# Side-chain changes in a minibinder against a Priestia DUF4188 protein

## The starting design

The starting design is a 73-residue minibinder that lays two helices against a DUF4188 domain-containing protein from Priestia. All structures and binding changes described here come from computation, not laboratory measurement.

Target sequence: MIHSNRVMAKPGQELVVFVIGMRINKWTAVHKWFPVFKAMPPMIRELYTNKKLGFLSLQGSFNLRTITLIQYWESVDQLTSYAKGPQHLKAWNSFYKQASKTNAVGIYHETYVIPAGNYESVYVNMPLFGLAKALGSETITKHTQTAKKRLNVKKPL

Starting binder sequence: NDDDDEEAKLLAFAAIALELAGVAFFLLTYSEDPEANADEVDRIMDTADKIYDMGMNGASLEELQRERDDFLQ

The two are predicted to dock like this:
Amino acid sequence: MIHSNRVMAKPGQELVVFVIGMRINKWTAVHKWFPVFKAMPPMIRELYTNKKLGFLSLQGSFNLRTITLIQYWESVDQLTSYAKGPQHLKAWNSFYKQASKTNAVGIYHETYVIPAGNYESVYVNMPLFGLAKALGSETITKHTQTAKKRLNVKKPL
Amino acid sequence: NDDDDEEAKLLAFAAIALELAGVAFFLLTYSEDPEANADEVDRIMDTADKIYDMGMNGASLEELQRERDDFLQ
């Protein structure tokens, strides 16, 4: 559903943003990059089907050479526990077996731990998206009209 | 020559694999309800895996394209 009003993600507690991706460095090396790529859909399905992991949602971005997933998590401990799980270990082993001896494919990740109140968002003519998909959405009002005001919409501690 | 022909075949193979894989990623990452797309994603990835295996076993580009086209009907 497309929301015509200006909306923001609900303010919340501490949040972890986990950016993970891969790059196809050599297009013709299909036997190197496809196994790495193939490991990602089962991991994404597990994230959405196992509600106890602490995973909230993800957004994907795709261009010709790179695939990027921006993942939202409740905590670092839950993310770390998932990273040690069998699906993630299987993907990591696939990378080492298929890709690590050449530079035909690359992978990376970045982890950001964001304190409560240290994030803001706005969505115009968007479906439920990004941070609002992770936290839920609410309508922007006169008290949340600017980025500075939205960063100050912290619940009293 | 043979190296140029092999590279062209690999690029065409990569394009087919990437097309199907890209659709699967789009369905998993764009959807408002990714669980609703899970079965379709599975079907797409099974087809992509089949096409990958066919290519690694020497299937012609025409055979790979036919398999993709049959799936997309």

The binder's first helix runs along a largely hydrophobic surface, from target Trp27 and Thr28, past Trp33, Phe37 and Pro41, to the strand residues Leu58 and Gly60. Its second helix runs back from target Tyr48 to His31, forming salt bridges with target Lys51, Arg45 and Lys38. Each variant is made from the current lead, initially this design, and compared with it.

## The hydrophobic face and the pocket at target Phe34

Phe25→Leu removes a binder ring that rests against target Phe37, Met40 and Ile67. Should this change be made, recognition of the target is predicted to continue essentially unaltered, so the starting design stays the lead. Leucine keeps target Phe37 and Ile67 and trades Met40 for Pro41, which suggests that a smaller hydrophobic side chain can serve here.

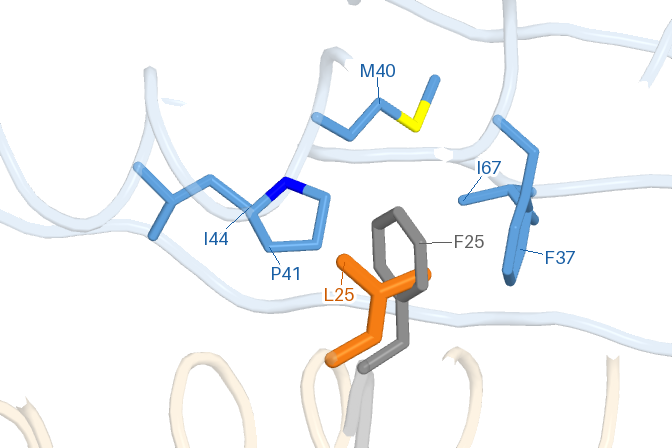
Phe25→Leu is shown with the old side chain in gray, the new one in orange, and target Phe37, Met40, Pro41 and Ile67 in blue. The close-ups each come from a single predicted structure, whose polar contacts are dashed; the discussion ignores those that don't recur across predictions.

Leu11→Gln puts a polar amide early in the first helix, where leucine touches the target loop at Thr28. The computed result for binding is parity with the current lead, and the change is not kept. Glutamine lies against target Trp27 instead, and binder Ala14 and Ala15 also meet that ring. This edge of the interface appears to tolerate polarity.

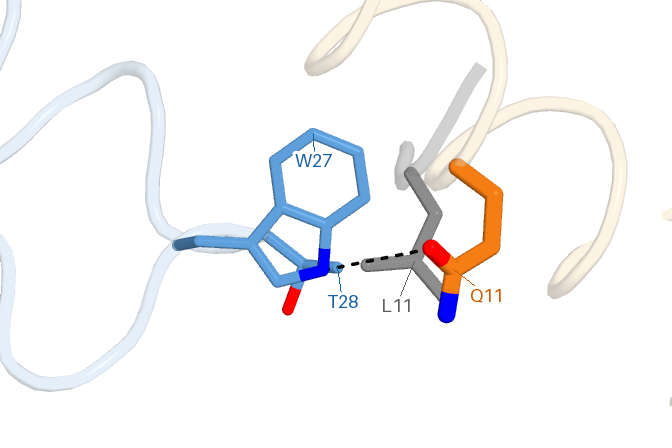
Leu11→Gln is shown beside target Trp27 and Thr28.

Tyr52→Leu replaces a second-helix ring that sits among target Val30, His31 and Phe34. What this produces is weaker predicted binding, and tyrosine stays. The variant cannot be placed reliably on the target, so its contacts are unknown. Leucine may lack the reach and flat surface that suit the neighbouring target rings.

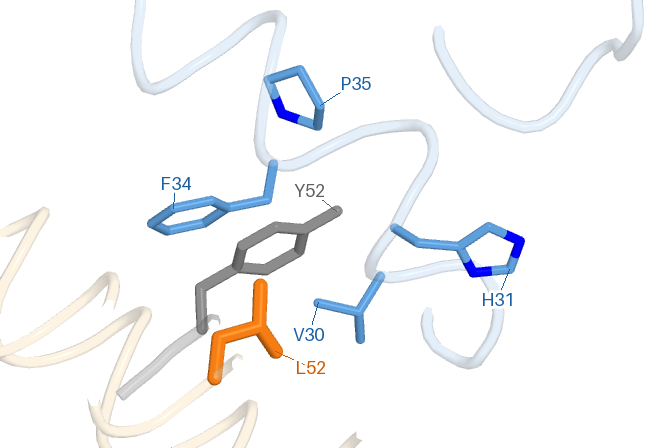
Tyr52→Leu is shown with target Val30, His31, Phe34 and Pro35.

Ala48→Ser/Tyr52→Phe removes the hydroxyl from that same tyrosine and adds one to an alanine touching target Phe34. Once both changes are made, the binder is expected to grip about as tightly as the current lead, and neither is retained. Phenylalanine holds target His31 and Phe34, while serine only grazes Phe34. The preserved ring plausibly keeps the pocket filled.

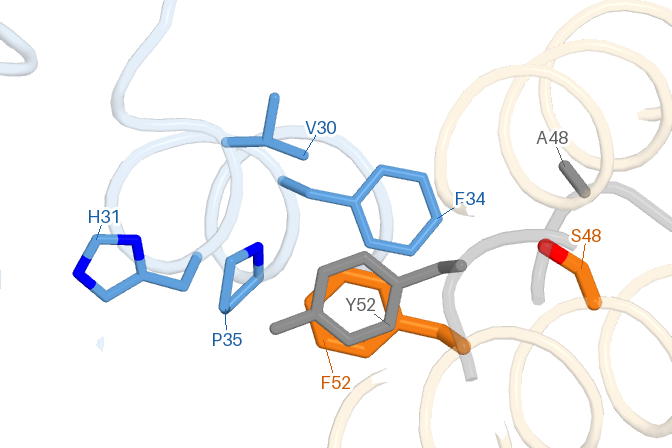
Ala48→Ser/Tyr52→Phe is shown against target Val30, His31, Phe34 and Pro35.

Phe25→Asp places a carboxylate where the binder ring meets target Phe37, Met40 and Ile67. With this change, recognition is predicted to deteriorate, and the lead stands. No dependable arrangement of the complex emerges. Since leucine is tolerated here, the likely cost is burying a charge among nonpolar groups, more than losing the ring.

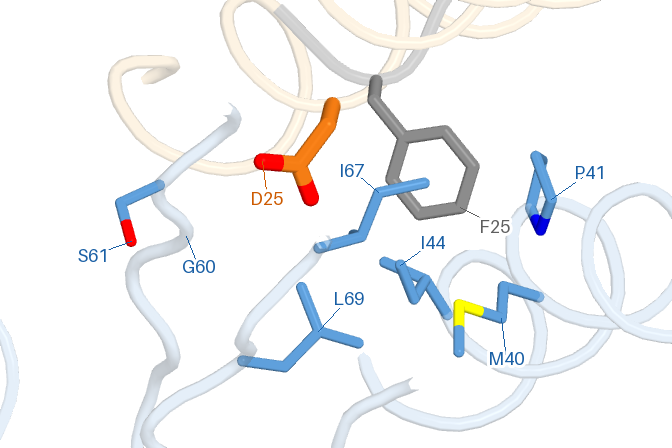
Phe25→Asp is shown among target Met40, Pro41, Ile44, Ile67 and Leu69.

Tyr52→Phe alone takes the hydroxyl off the ring next to target Val30, His31 and Phe34. Modelled binding comes out level with the current lead, which keeps its tyrosine. Phenylalanine retains those partners and adds target Pro35. Set beside the leucine variant, this suggests that the ring matters and the hydroxyl is dispensable.

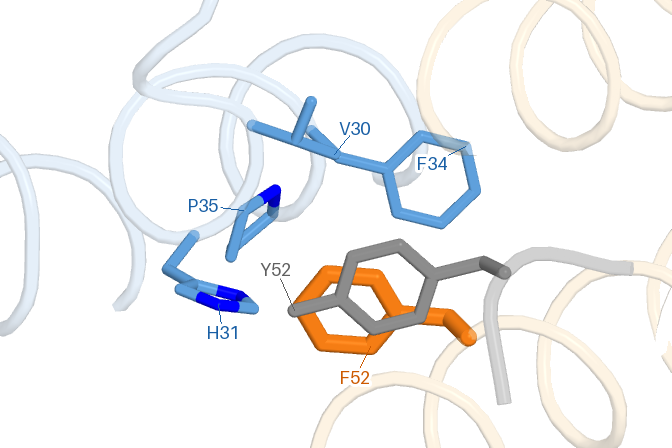
Tyr52→Phe is shown with target Val30, His31, Phe34 and Pro35.

## The charged rim and neighbouring positions

Pro34→Glu/Glu35→Asp alters the start of the binder's second helix, where both original residues lean on target Tyr48 and the glutamate pairs with target Lys51. The pair yields weaker predicted binding and is set aside. The binder's placement is too uncertain to read contacts from. Losing proline could disturb the start of the helix, or aspartate could be too short for the salt bridge, but the effects cannot be separated.

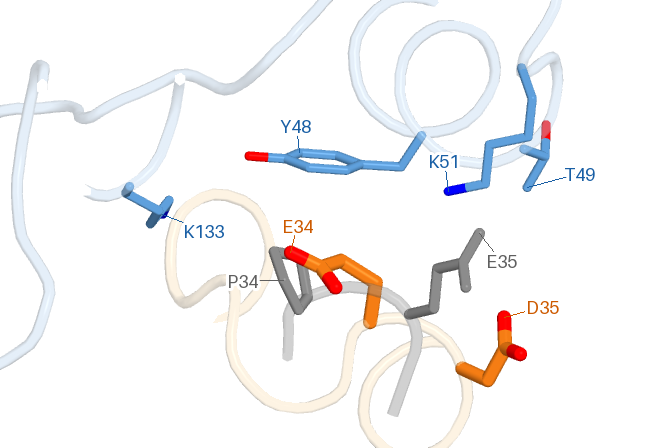
Pro34→Glu/Glu35→Asp is shown near target Tyr48, Thr49, Lys51 and Lys133.

Thr29→Lys/Glu35→Met replaces a threonine lying against target Leu58 and Gly60, along with the glutamate that meets target Tyr48 and Lys51. Once these are made, the binder is expected to hold more loosely than the current lead, so both are dropped. Modelling gives no trustworthy complex. A charge beside the nonpolar strand surface and the loss of a salt bridge are both possible causes.

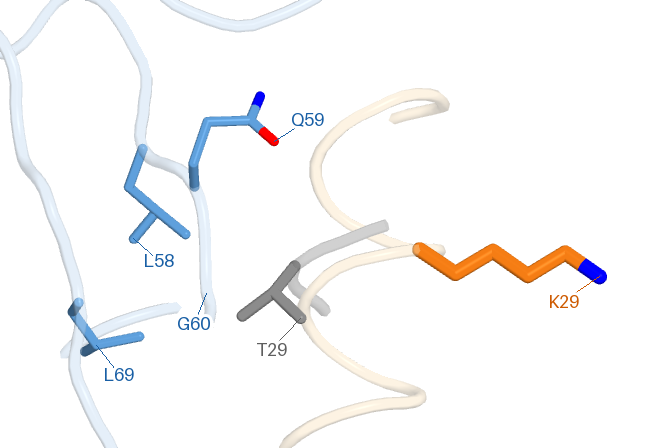
Thr29→Lys is shown with the variant laid onto the earlier design's pose, beside target Leu58, Gly60 and Leu69.

Leu11→His/Glu32→Asp changes the leucine next to target Thr28 and shortens a binder loop residue that hydrogen-bonds to the backbone of target Met1. Should both be made, predicted recognition stays about the same, and the lead is unchanged. Histidine still touches target Thr28, whereas aspartate finds no lasting partner. The loop's hydrogen bond therefore seems to contribute little.

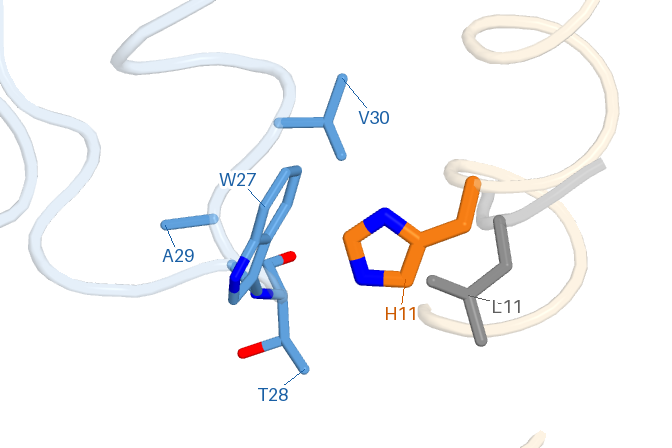
Leu11→His is shown with the old binder laid onto the new pose, near target Trp27, Thr28 and Val30.

Ala21→Ile/Asp49→Lys enlarges a residue touching target Phe37 and reverses the charge of one paired with target Lys38. When binding is computed, the result is parity, and neither change is carried forward. Isoleucine reaches target Phe34 as well as Phe37, while the new lysine lies along target Lys38 without a salt bridge. A hydrophobic gain may offset an electrostatic loss, or both may be small.

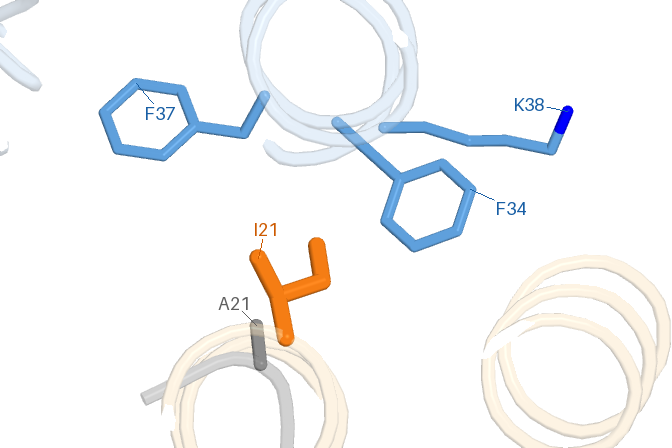
Ala21→Ile is shown with target Phe34, Phe37 and Lys38.

Asp42→Lys/Tyr52→Leu reverses the charge that pairs with target Arg45 and removes the ring beside target Val30, His31 and Phe34. What the combination produces is weaker modelled binding, and it is discarded. Its position on the target is unresolved. Tyr52→Leu is unfavorable alone, so this variant does not establish a separate cost for the charge reversal.

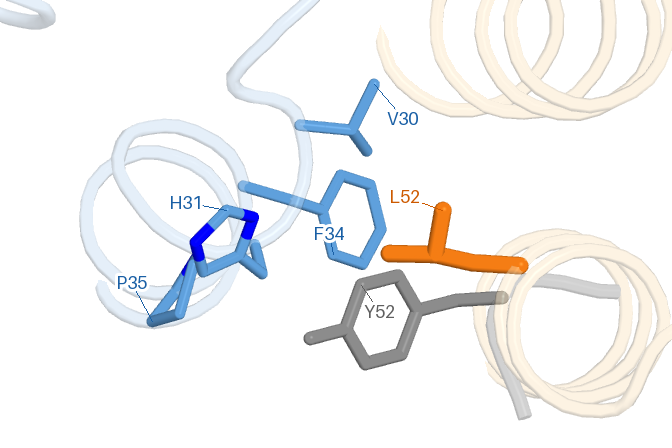
Tyr52→Leu is shown facing target Val30, His31, Phe34 and Pro35.

## Along the target's helical surface

Ala17→Leu lengthens a first-helix side chain that only brushes target Trp33 and Phe34. Once it is made, the binder is predicted to grip far more tightly, and this variant becomes the current lead. Leucine settles against target Phe34. It probably fills space that the alanine methyl leaves open and shields more of the aromatic ring from water.

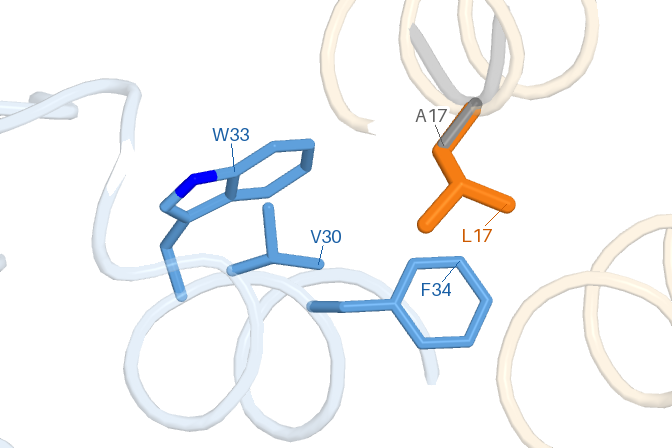
Ala17→Leu is shown beside target Val30, Trp33 and Phe34.

Ala21→Leu/Ala38→Phe enlarges two binder alanines, the first touching target Phe37 and the second just within reach of target Arg45. With both made, recognition is predicted to improve, and the pair joins Leu17 in the current lead. Binder Leu21 meets target Phe34, while binder Phe38 lies against target Arg45 and Thr49 and makes a backbone hydrogen bond to the arginine. Binder Phe25 also shifts from the target's strands toward its Met40 and Pro41. Added buried surface is a likely reason, though neither change can be credited alone.

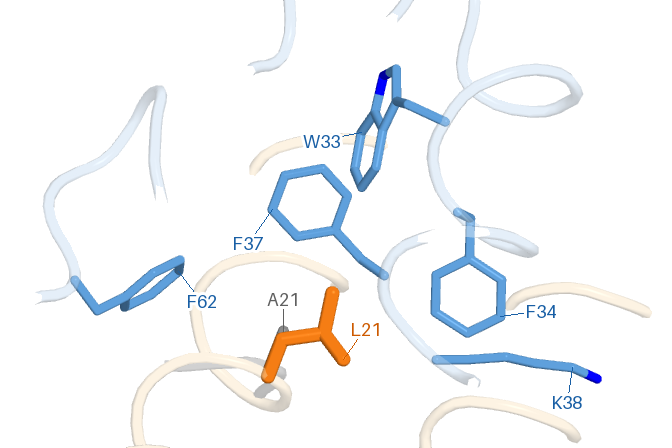
Ala21→Leu is shown among target Trp33, Phe34, Phe37, Lys38 and Phe62.

Leu28→Ile moves the branch point of a binder side chain resting on target Pro41 and Ile44. Computed binding is on a par with the current lead, so leucine remains. Isoleucine touches the same residues, suggesting that this patch accepts either shape.

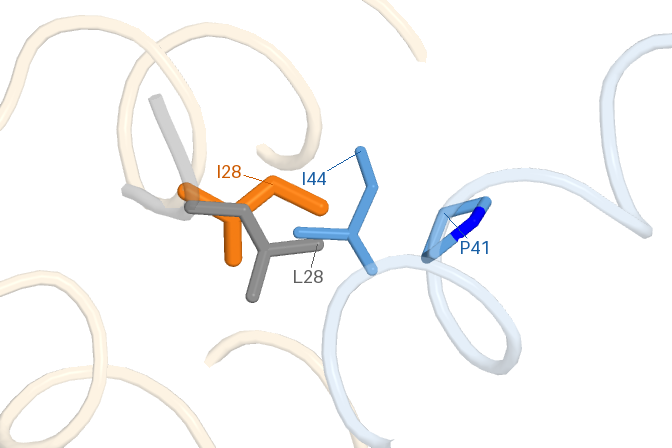
Leu28→Ile is shown against target Pro41 and Ile44.

## The target's strands

Thr29→Leu exchanges the small polar binder residue beside target Leu58 and Gly60 for a larger nonpolar one. The change produces tighter predicted binding and is carried into the current lead. Leucine contacts target Gly60 and Leu69, and binder Tyr30 gains a hydrogen bond to the backbone of target Phe62. Because glycine has no side chain, it plausibly leaves a hollow that leucine fills better than threonine.

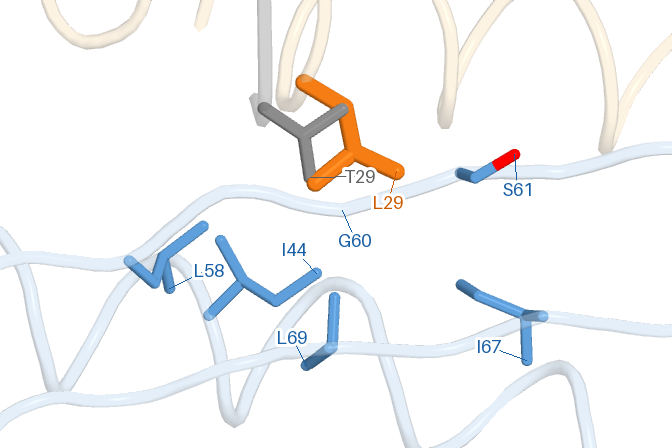
Thr29→Leu is shown with target Ile44, Leu58, Gly60, Ile67 and Leu69.

Leu29→Phe puts a ring in place of that leucine, over target Gly60 and Leu69. After this change, the binder is expected to hold about as firmly as the current lead, and leucine is kept. The ring additionally reaches target Ile44, Leu58, Ser61, Phe62 and Ile67, and binder Asp39 pairs with target Arg45. The contacts do not explain why this wider footprint brings no gain.

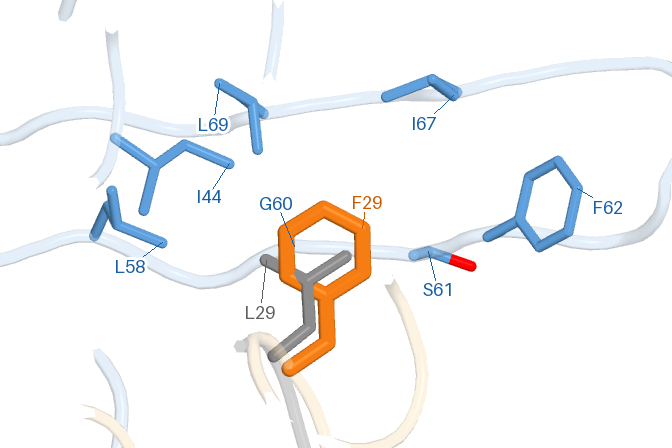
Leu29→Phe is shown among target Ile44, Leu58, Gly60, Phe62, Ile67 and Leu69.

## The flanks at target Lys38 and Val30

Asp49→Glu lengthens the binder acid that forms a salt bridge with target Lys38. Should it be made, recognition is predicted to continue much as before, and aspartate stays. Glutamate preserves the bridge and also lies against target Phe34 and Lys38. The flexible lysine can probably accommodate either length.

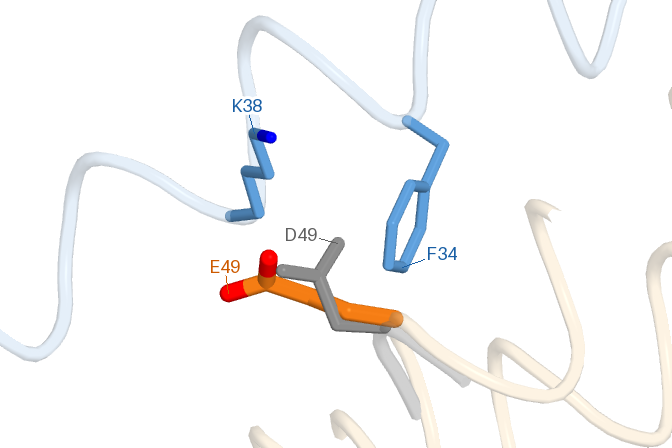
Asp49→Glu is shown beside target Phe34 and Lys38.

Phe13→Tyr adds a hydroxyl to the binder ring touching target Val30. Modelled binding matches that of the current lead, and the change is not adopted. Tyrosine keeps the valine contact, while binder Ala14 loses touch with target Trp33. The hydroxyl apparently finds no useful partner.

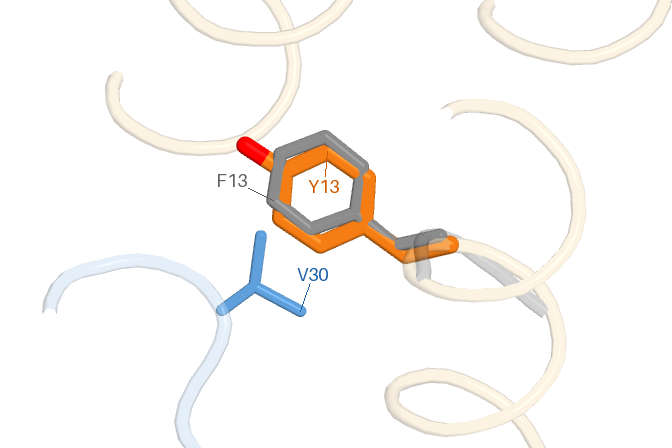
Phe13→Tyr is shown next to target Val30.

## The complete interface

The best design overall carries Ala17→Leu/Ala21→Leu/Thr29→Leu/Ala38→Phe. Its predicted binding is far better than that of the starting design, and its interface is modelled with confidence.

Final binder sequence: NDDDDEEAKLLAFAAILLELLGVAFFLLLYSEDPEANFDEVDRIMDTADKIYDMGMNGASLEELQRERDDFLQ

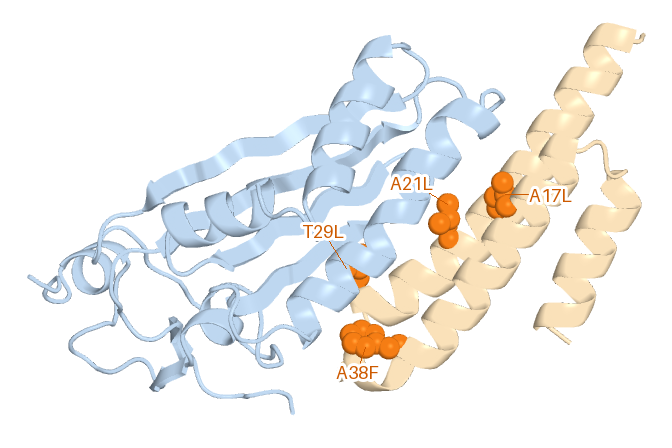
The final complex is shown with the target in pale blue, the binder in pale orange, and the side chains that differ from the start as orange spheres.

The predictions favor a continuous hydrophobic face on the binder's first helix, running from the target's aromatic residues to its strands. Leucine at binder position 17, against target Phe34, gives the largest predicted gain. Binder position 29 favors leucine or phenylalanine over target Gly60 and Leu69, position 25 accepts the same two, and position 28 takes leucine or isoleucine. Binder Leu21 and Phe38 are favored as a pair, facing target Phe34 and the surface around target Arg45 respectively.

On the second helix, the predictions favor an aromatic ring, tyrosine or phenylalanine, at binder position 52 beside target His31 and Phe34. Acids at binder positions 35, 42 and 49 complement target Lys51, Arg45 and Lys38, although no variant isolates the value of any one bridge. Binder positions 11, 13 and 32 appear tolerant of the changes tried. The changes to avoid are aspartate at position 25, leucine at position 52, and the combinations Pro34→Glu/Glu35→Asp and Thr29→Lys/Glu35→Met.